Shaping a minibinder for alkylmercury lyase

How does a pair of helices hold on to a surface made largely of loops? That is the problem posed by this site on alkylmercury lyase from Mycobacteriales, where exposed backbone groups lie among nonpolar side chains and scattered charges. Our binder has 82 residues and meets the site with its second and third helices. All the structures and binding changes that follow are computed predictions, not measurements.

The target sequence is: MMNLEILYVPGCPNAAVLDQRLRRAATGQPMELHIAHRVVEDVDRARVTGMAGSPTLLVDGRDPFAIPGQAPSLSCRLYPREDGGLDGAPSVAVLHEALFPLAARS

The starting binder is: SEAALDAADGPTPEGRRRRMRRRMIRMLETLINMAQIIDDFLVDQLLNNPSLSPEKRRRYRRMPKIMQRINSGLMRMLRALQ

The predicted pose of the binder on its target:
């Protein structure tokens, strides 16, 4: 069982995208996923939850895309695309590696 | 590169449409990044500036909600083009 949390602001178009991509990334894997959606509406809540832009993914309570000095944020979180552009959620391939890193698959 | 894609698309109506789409995507990405910079400034002021006047503190607490609506709209447009 893997516990996933999607932190997002009201009206965020990318929370559903992240959910859909997570489910696609887990296709063919024996791991059972539990995905919770948690709305975050203000700066104080963003600080407490660890939201660093909408959407933020927590995998068993940790942000796999966190960077040093990451600050709480209510803005759109941007993720790199393979073509050099920006996306509102990580790609399926990036999510697969975050959920099932080679070191943990043994 | 963007320049290579522009050249490869050629002068046809279809090629012009693809170039315009890419330019619109880059513009939306820039606007979203600018909105993030503003939000980061507001959050930093609220969390780390003890000299912030009560008026500015109230304004900076409201501004992220306004920016959230704008950012959501920009992101919907970006998604529609991608």
């Amino acid at each position: 069982m893997m516990n996933l949390e999607i932190l997002y602001v009201p009206g965020c178009p990318n929370a559903a995208v992240l959910d859909q991509r997570l489910r696609r990334a887990a296709t063919g894997q024996p791991m059972e996923l539990h995905i919770a959606h948690r709305v975050v509406e203000d700066v104080d809540r963003a600080r407490v939850t660890g939201m660093a832009g909408s959407p933020t993914l927590l995998v068993d309570g940790r942000d796999p895309f966190a960077i040093p000095g990451q600050a709480p944020s209510l803005s759109c979180r941007l993720y790199p695309r393979e073509d050099g552009g920006l996306d509102g959620a990580p790609s399926v391939a990036v999510l697969h590696e975050a959920l099932f890193p080679l070191a943990a698959r043994s | 590169s963007e320049a290579a894609l522009d050249a490869a698309d050629g002068p046809t109506p279809e090629g012009r449409r693809r170039r315009m789409r890419r330019r619109m995507i880059r513009m939306l990405e820039t606007l979203i990044n600018m909105a993030q910079i503003i939000d980061d400034f507001l959050v930093d002021q609220l969390l780390n500036n003890p000299s912030l006047s009560p008026e500015k503190r109230r304004r900076y607490r409201r501004m992220p909600k306004i920016m959230q609506r704008i950012n959501s709209g920009l992101m919907r447009m970006l998604r529609a083009l991608q």

We begin in helix 3 with Arg79→Met. The arginine hydrogen-bonds to target Asn14, rests on target Val17 and pairs with target Asp87, but also lies near the positive target Arg21. The modelled interaction is essentially unchanged, so we keep the starting design. Methionine only grazes the target, and relief from repulsion may offset the lost attractions.

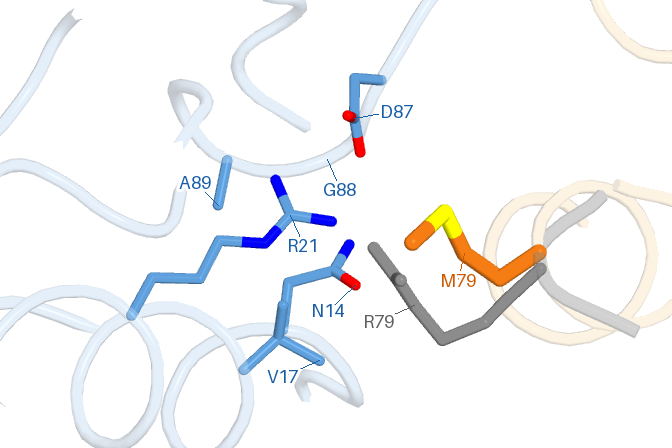
Arg79→Met, with the old side chain gray, the new one orange and target residues including Asn14, Arg21 and Asp87 blue. Only one of the repeated predictions is pictured each time, with dashes for its possible hydrogen bonds; the discussion ignores those that don't recur across predictions.

Next comes Glu29→Ile/Arg61→His. Glu29, in helix 2, lies against target Leu86 and hydrogen-bonds to its backbone, while Arg61, in helix 3, forms a salt bridge with target Asp44. The modelled interface deteriorates. The binder cannot be placed reliably, so blaming either polar contact would be conjecture.

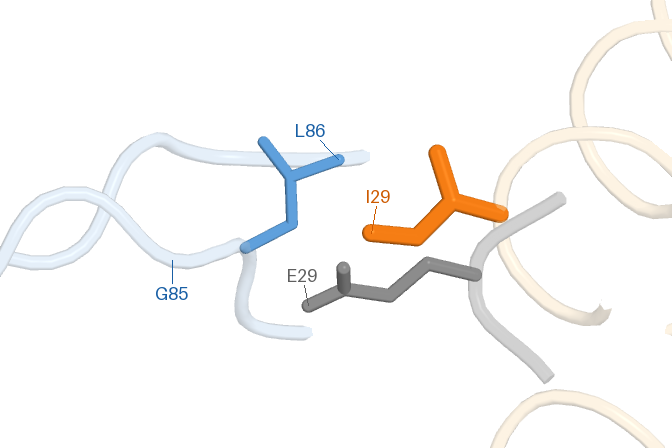
Glu29→Ile beside target Gly85 and Leu86.

Now consider Asn33→Ile in helix 2, where the asparagine just brushes target Leu78 and Leu86. The modelled interaction gets stronger, and this becomes the best design so far. Isoleucine settles against target Leu86. In this setting, a nonpolar neighbour probably suits that leucine better than an amide does, even though binder Gln36 and Met75 lose contact with target Leu78.

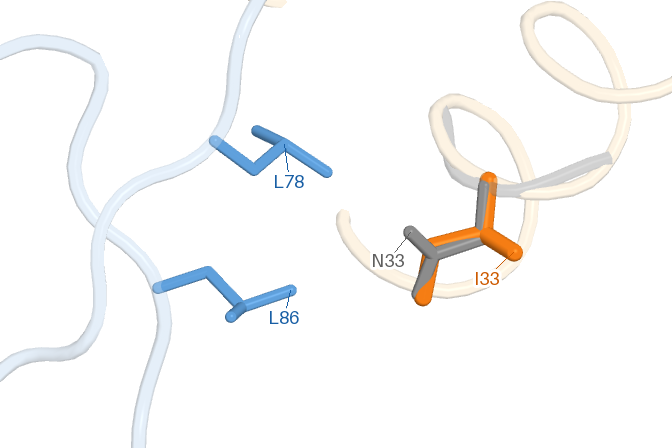
Asn33→Ile beside target Leu78 and Leu86.

With Ile33 in place, we try Met75→His/Leu78→Val in helix 3. The methionine sits on target Pro13 and Cys76, and the binder's Leu78 lightly touches target Leu86. The modelled interaction gets much weaker. No dependable bound structure emerges. A polar ring may be a poor replacement for flexible, nonpolar methionine, though the shorter valine could also be responsible.

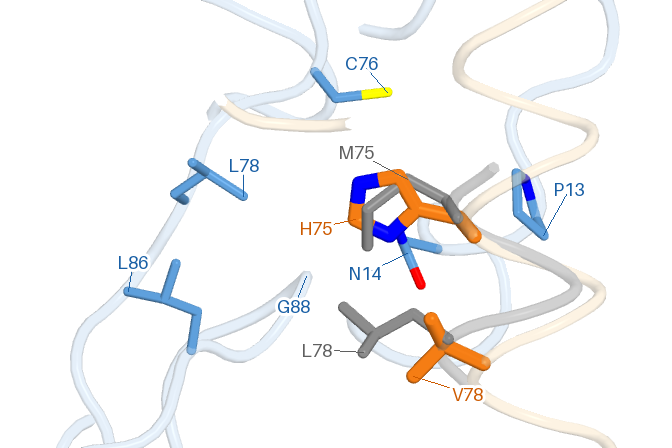
Met75→His/Leu78→Val near target Pro13, Cys76 and Leu86.

Staying in helix 3, we take Pro64→Leu/Ser72→Gln. At this point the proline scarcely reaches target Leu74, and the serine only skims the target loop from Pro10 to Pro13. The modelled interface improves greatly, and both substitutions are carried forward. Leu64 now meets target Leu74, while Gln72 lies along target Gly11, Cys12 and Pro13 and hydrogen-bonds to the backbone of target Pro10. Longer side chains plausibly fill empty space, and removing proline may steady the helix, but we cannot divide the credit.

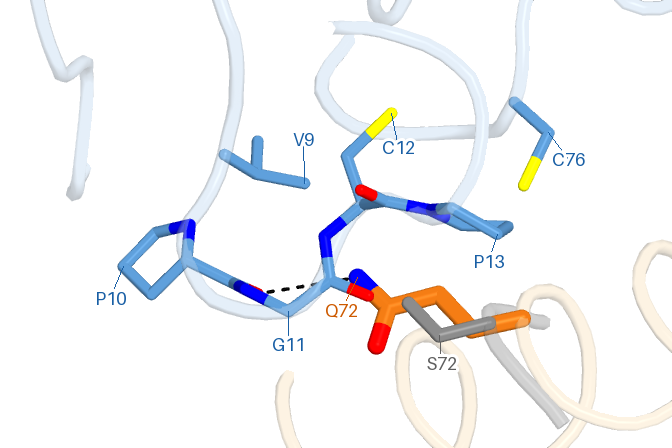
Ser72→Gln beside target Val9 through Pro13 and Cys76.

The next step, Gln68→Lys, changes a helix 3 residue in faint contact with target Leu74. The modelled interaction holds level, and glutamine stays. Lysine reaches target Val9, but that added contact seems to be worth little.

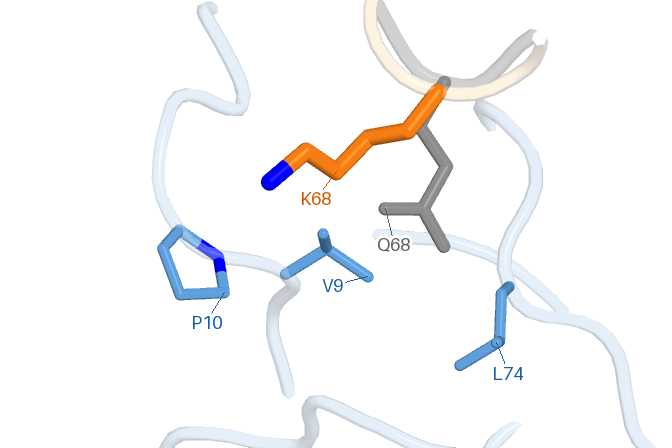
Gln68→Lys near target Val9, Pro10 and Leu74.

What about Leu64→Val/Arg76→Ala? Leu64 rests on target Leu74, and Arg76, further along helix 3, covers target Pro13 and hydrogen-bonds to the backbone of target Gly11. The modelled interaction gets weaker. Valine still reaches target Leu74, whereas alanine loses the hydrogen bond and most of the proline contact. That points toward the missing arginine, although valine's lower preference for helices may contribute.

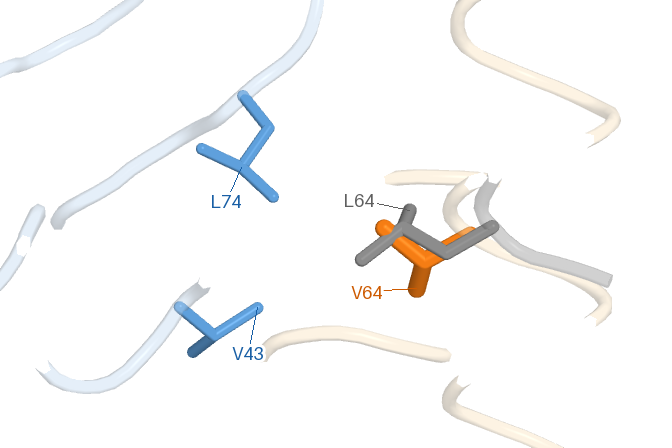
Leu64→Val near target Val43 and Leu74.

We move to helix 2 for Gln36→Ile/Asp40→Glu. Gln36 contacts target Ser75 and Leu78 and hydrogen-bonds to the backbone of target Cys76; Asp40 just reaches target Ser73. There is no appreciable change in the modelled interface, and neither substitution is kept. Isoleucine preserves the packing without the hydrogen bond, suggesting that this bond is dispensable, and glutamate finds no lasting partner.

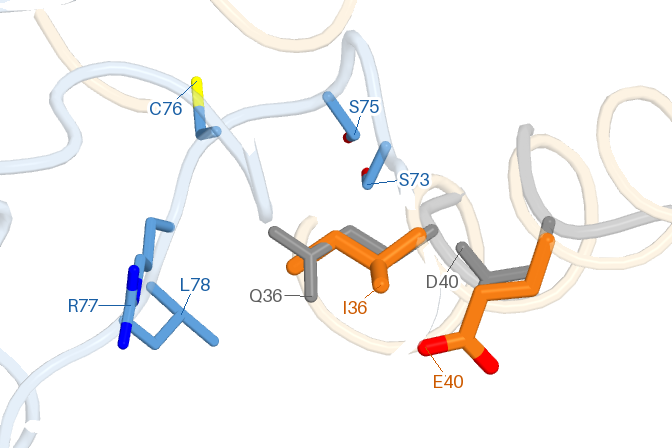
Gln36→Ile/Asp40→Glu near target Ser73, Ser75, Cys76 and Leu78.

Ile32→Tyr/Gln72→Ile involves both helices. Ile32 leans on target Leu78, and Gln72 holds the target loop from Pro10 to Pro13. The modelled interface deteriorates sharply. Tyrosine adds a hydrogen bond to the backbone of target Cys76, but Ile72 touches only target Gly11 and Cys12, and binder Glu29 lets go of target Leu86. The bulky ring may displace helix 2, or branched isoleucine may fit the loop poorly.

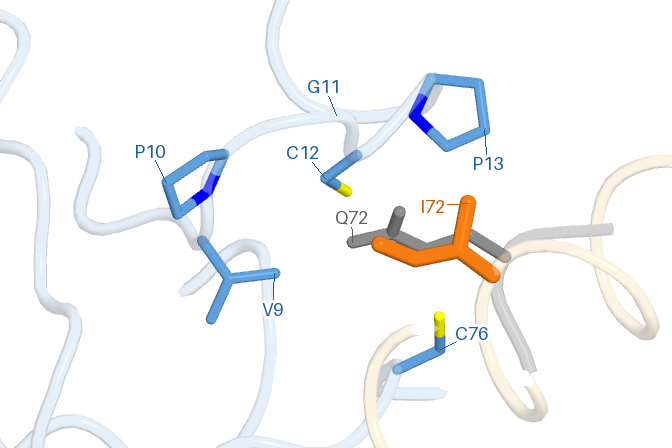
Gln72→Ile beside target Val9 through Pro13 and Cys76.

Leu47→Ala changes a helix 2 residue that sits among target Val43, Arg47 and Pro72. The result is a weaker modelled interaction. The alanine's backbone hydrogen-bonds to target Arg47, but the packing is gone, as is the salt bridge from binder Arg61 to target Asp44. A methyl group is probably too small to cover this patch.

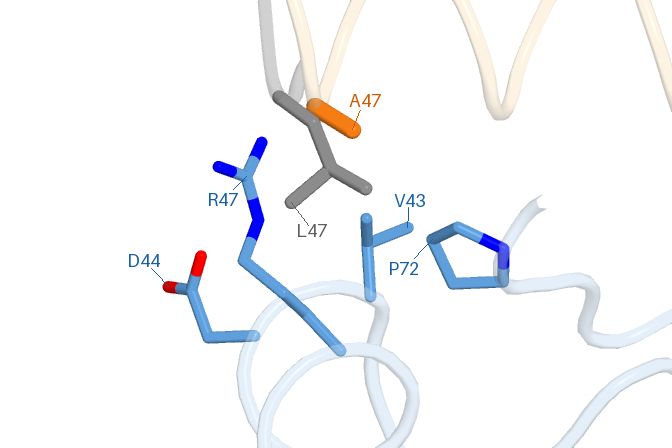
Leu47→Ala near target Val43, Asp44, Arg47 and Pro72.

Now take Gln36→Ser/Gln72→His. These glutamines lie against the target and hydrogen-bond to its backbone, at Cys76 and Pro10 respectively. The modelled interaction stays about the same, and so the best design so far stands. Serine makes little contact, while histidine covers the same loop as Gln72 and bonds to the backbone of target Gly11. The loop apparently accepts another side chain of similar reach.

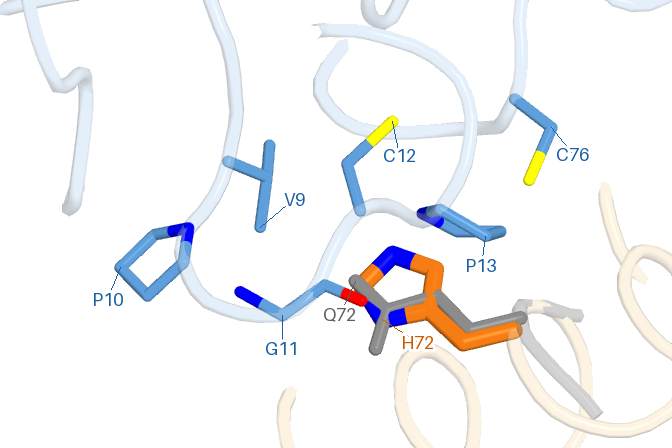
Gln72→His beside target Val9 through Pro13 and Cys76.

Our next step is Gln36→Ala/Asp39→Ile, both in helix 2. Gln36 spans target Ser75, Cys76 and Leu78, and Asp39 lies against target Ser75. The modelled interface improves, giving a new best design so far. Alanine hardly meets the target, but Ile39 covers target Leu74 as well as Ser75. Binder Val43 and Gln68 also engage target Leu74, and binder Asp40 hydrogen-bonds to target Ser73, although the salt bridge from binder Arg61 is lost. Replacing a charge with hydrocarbon beside a leucine is a likely benefit, but neither substitution is tested alone.

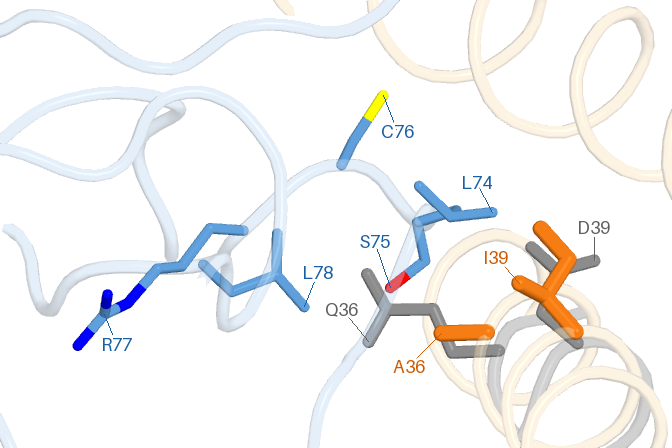
Gln36→Ala/Asp39→Ile along target Leu74 through Leu78.

From that design we try Ile33→Asp/Gln82→Trp. Ile33 touches target Leu86, while Gln82, at the binder's tail, rests on target Arg81 and hydrogen-bonds to the backbone of target Leu86. The modelled interaction is about as strong as before, and the pair is set aside. Aspartate has no consistent partner, but tryptophan spreads over target Leu78 and Leu86 through Gly88. A gain at one position may be masking a loss at the other.

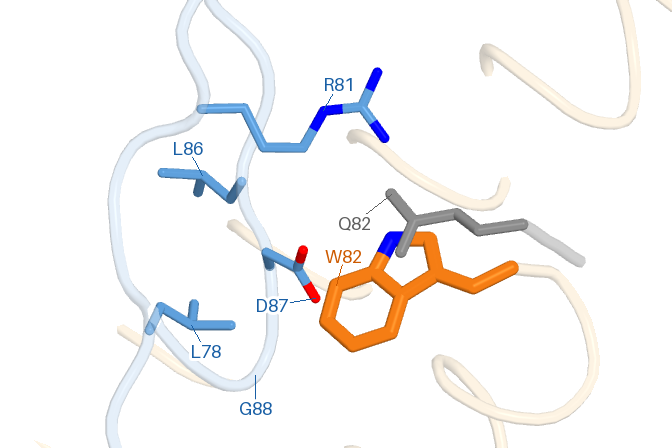
Gln82→Trp near target Leu78, Arg81 and Leu86 through Gly88.

Then comes Leu47→Trp/Gln68→Trp. The leucine contacts target Val43, Arg47 and Pro72, and the glutamine hydrogen-bonds to the backbone of target Leu74. Here the modelled interaction gets weaker. Trp68 keeps that bond and adds contact with target Val9 and Pro10, but Trp47 retains only target Val43, and binder Ile39 and Val43 come away from target Leu74. The large rings may be propping the surfaces apart.

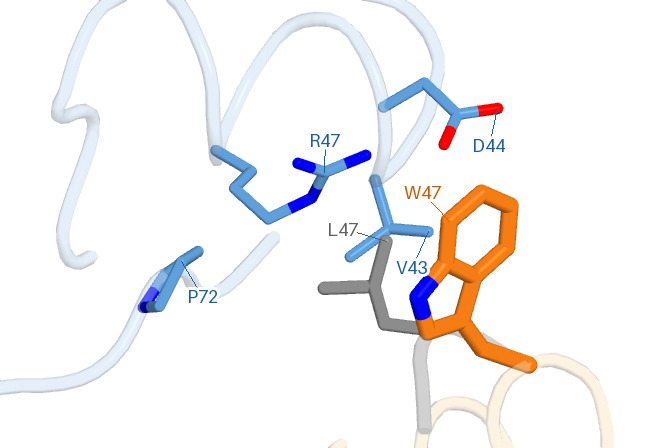
Leu47→Trp near target Val43, Asp44, Arg47 and Pro72.

In Asn48→Asp/Arg79→Lys, the asparagine in helix 2 has no regular target partner, and the arginine now hydrogen-bonds to the backbone of target Pro13. The modelled interface neither improves nor deteriorates, so we keep neither. Asp48 forms a salt bridge with target Arg47, and Lys79 bonds to target Pro13 and Asn14. These polar contacts may only repay the cost of displacing water.

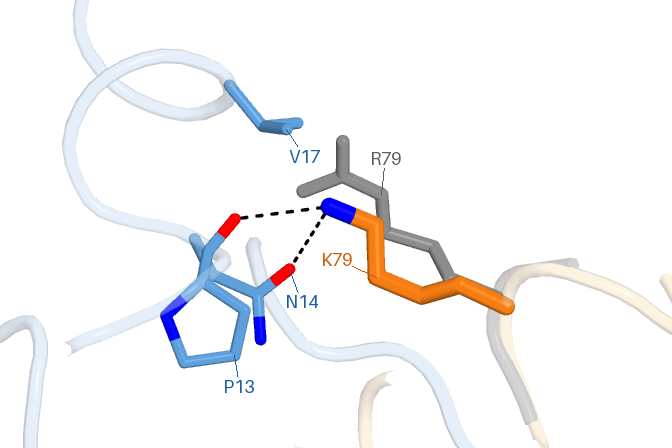
Arg79→Lys near target Pro13, Asn14 and Val17.

Consider next Glu29→Met/Leu64→Tyr. Glu29 has its packing and backbone hydrogen bond at target Leu86, while Leu64 now only brushes target Val43 and Leu74. The modelled interface deteriorates. Tyrosine sits more fully on both residues and methionine still touches target Leu86, but the hydrogen bond disappears, and binder Ile33, Ile39 and Leu47 each lose some packing. Either the missing bond or crowding by tyrosine could be the cause.

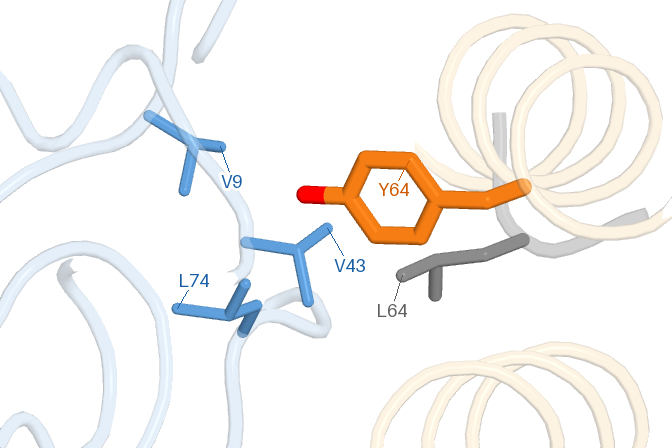
Leu64→Tyr near target Val9, Val43 and Leu74.

Glu29→Asp/Asp40→Ala changes that same partner of target Leu86, along with the aspartate that hydrogen-bonds to target Ser73. The modelled interaction gets far weaker. Asp29 still touches target Leu86, but both hydrogen bonds are gone and the binder shifts on the target. Aspartate is presumably too short to reach the backbone, and alanine has no polar side chain, so the original pair may help position helix 2.

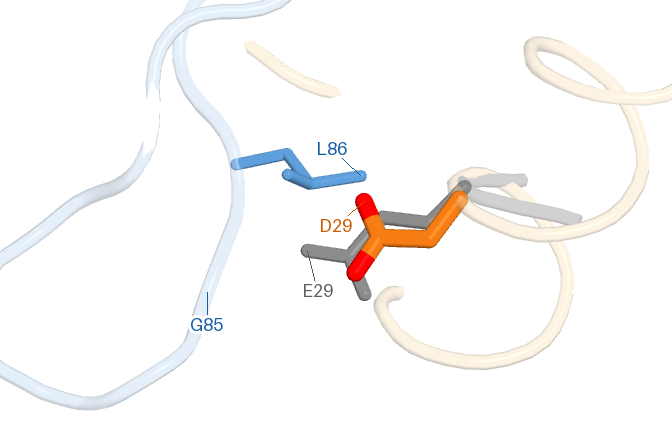
Glu29→Asp beside target Gly85 and Leu86.

Back in helix 3, we have Gln72→Met/Leu78→Phe. Gln72 bonds to the backbone of target Pro10 and contacts target Gly11, Pro13 and Cys76; binder Leu78 grazes target Leu86. The modelled interaction shows no clear change, and the pair is not adopted. Methionine lies on target Gly11, Cys12 and Cys76, and phenylalanine on target Leu86. Nonpolar contact may make up for the lost hydrogen bond.

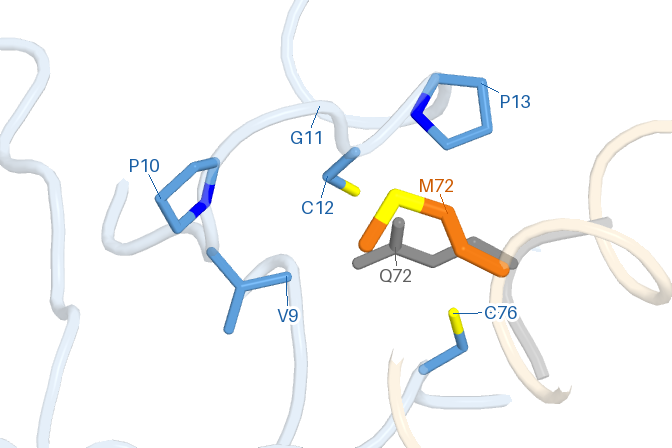
Gln72→Met beside target Val9 through Pro13 and Cys76.

With Ile33→Phe/Gln82→Met, we revisit the isoleucine on target Leu86 and the glutamine that spans target Arg81 and Leu86. The modelled interface comes out about even, and neither substitution is kept. Phenylalanine just reaches target Leu78, and methionine rests on target Asp87, which also gains a salt bridge from binder Arg79. The new contacts perhaps balance those given up.

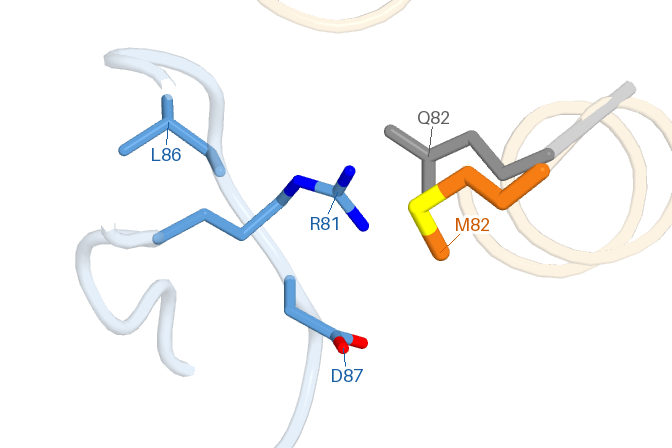
Gln82→Met near target Arg81, Leu86 and Asp87.

The best design overall therefore carries Asn33→Ile/Gln36→Ala/Asp39→Ile/Pro64→Leu/Ser72→Gln. Its modelled interaction is far stronger than that of the start, and its interface is predicted with confidence.

Its sequence is: SEAALDAADGPTPEGRRRRMRRRMIRMLETLIIMAAIIIDFLVDQLLNNPSLSPEKRRRYRRMLKIMQRINQGLMRMLRALQ

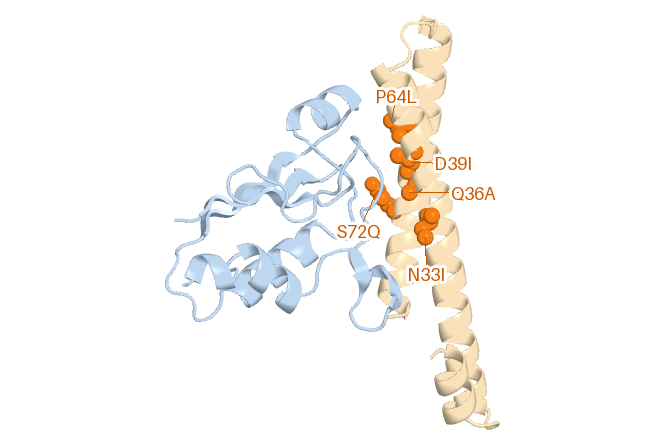
The whole final complex, with the target pale blue, the binder pale orange and the side chains that differ from the start as orange spheres.

So what does this target want? Along helix 2, the predictions favor medium-sized nonpolar side chains: Ile32 on target Leu78, Ile33 on target Leu86, Ile39 on target Leu74, and binder Val43, Leu46 and Leu47 around the target's Val43. Position 36 can be small, and position 33 tolerates alternatives when 82 changes with it. They also favor keeping Glu29 and Asp40, which hydrogen-bond to the backbone of target Leu86 and to target Ser73, although that evidence comes from paired substitutions.

Along helix 3, the predictions favor leucine at 64 together with a side chain at 72 long enough to lie along the target loop around Gly11. Glutamine serves there, and histidine and methionine are tolerated in the pairs tried. Met75 and Arg76 appear worth keeping against target Pro13, while position 79 is more forgiving.

The predictions argue against trimming Leu47 to alanine, and against the combinations that replace Glu29, Met75 or Arg76 or put large aromatic rings at 32, 47, 64 or 68. Extra salt bridges bring no evident gain. What they favor throughout is closely fitted nonpolar contact, supported by hydrogen bonds to the target's loops.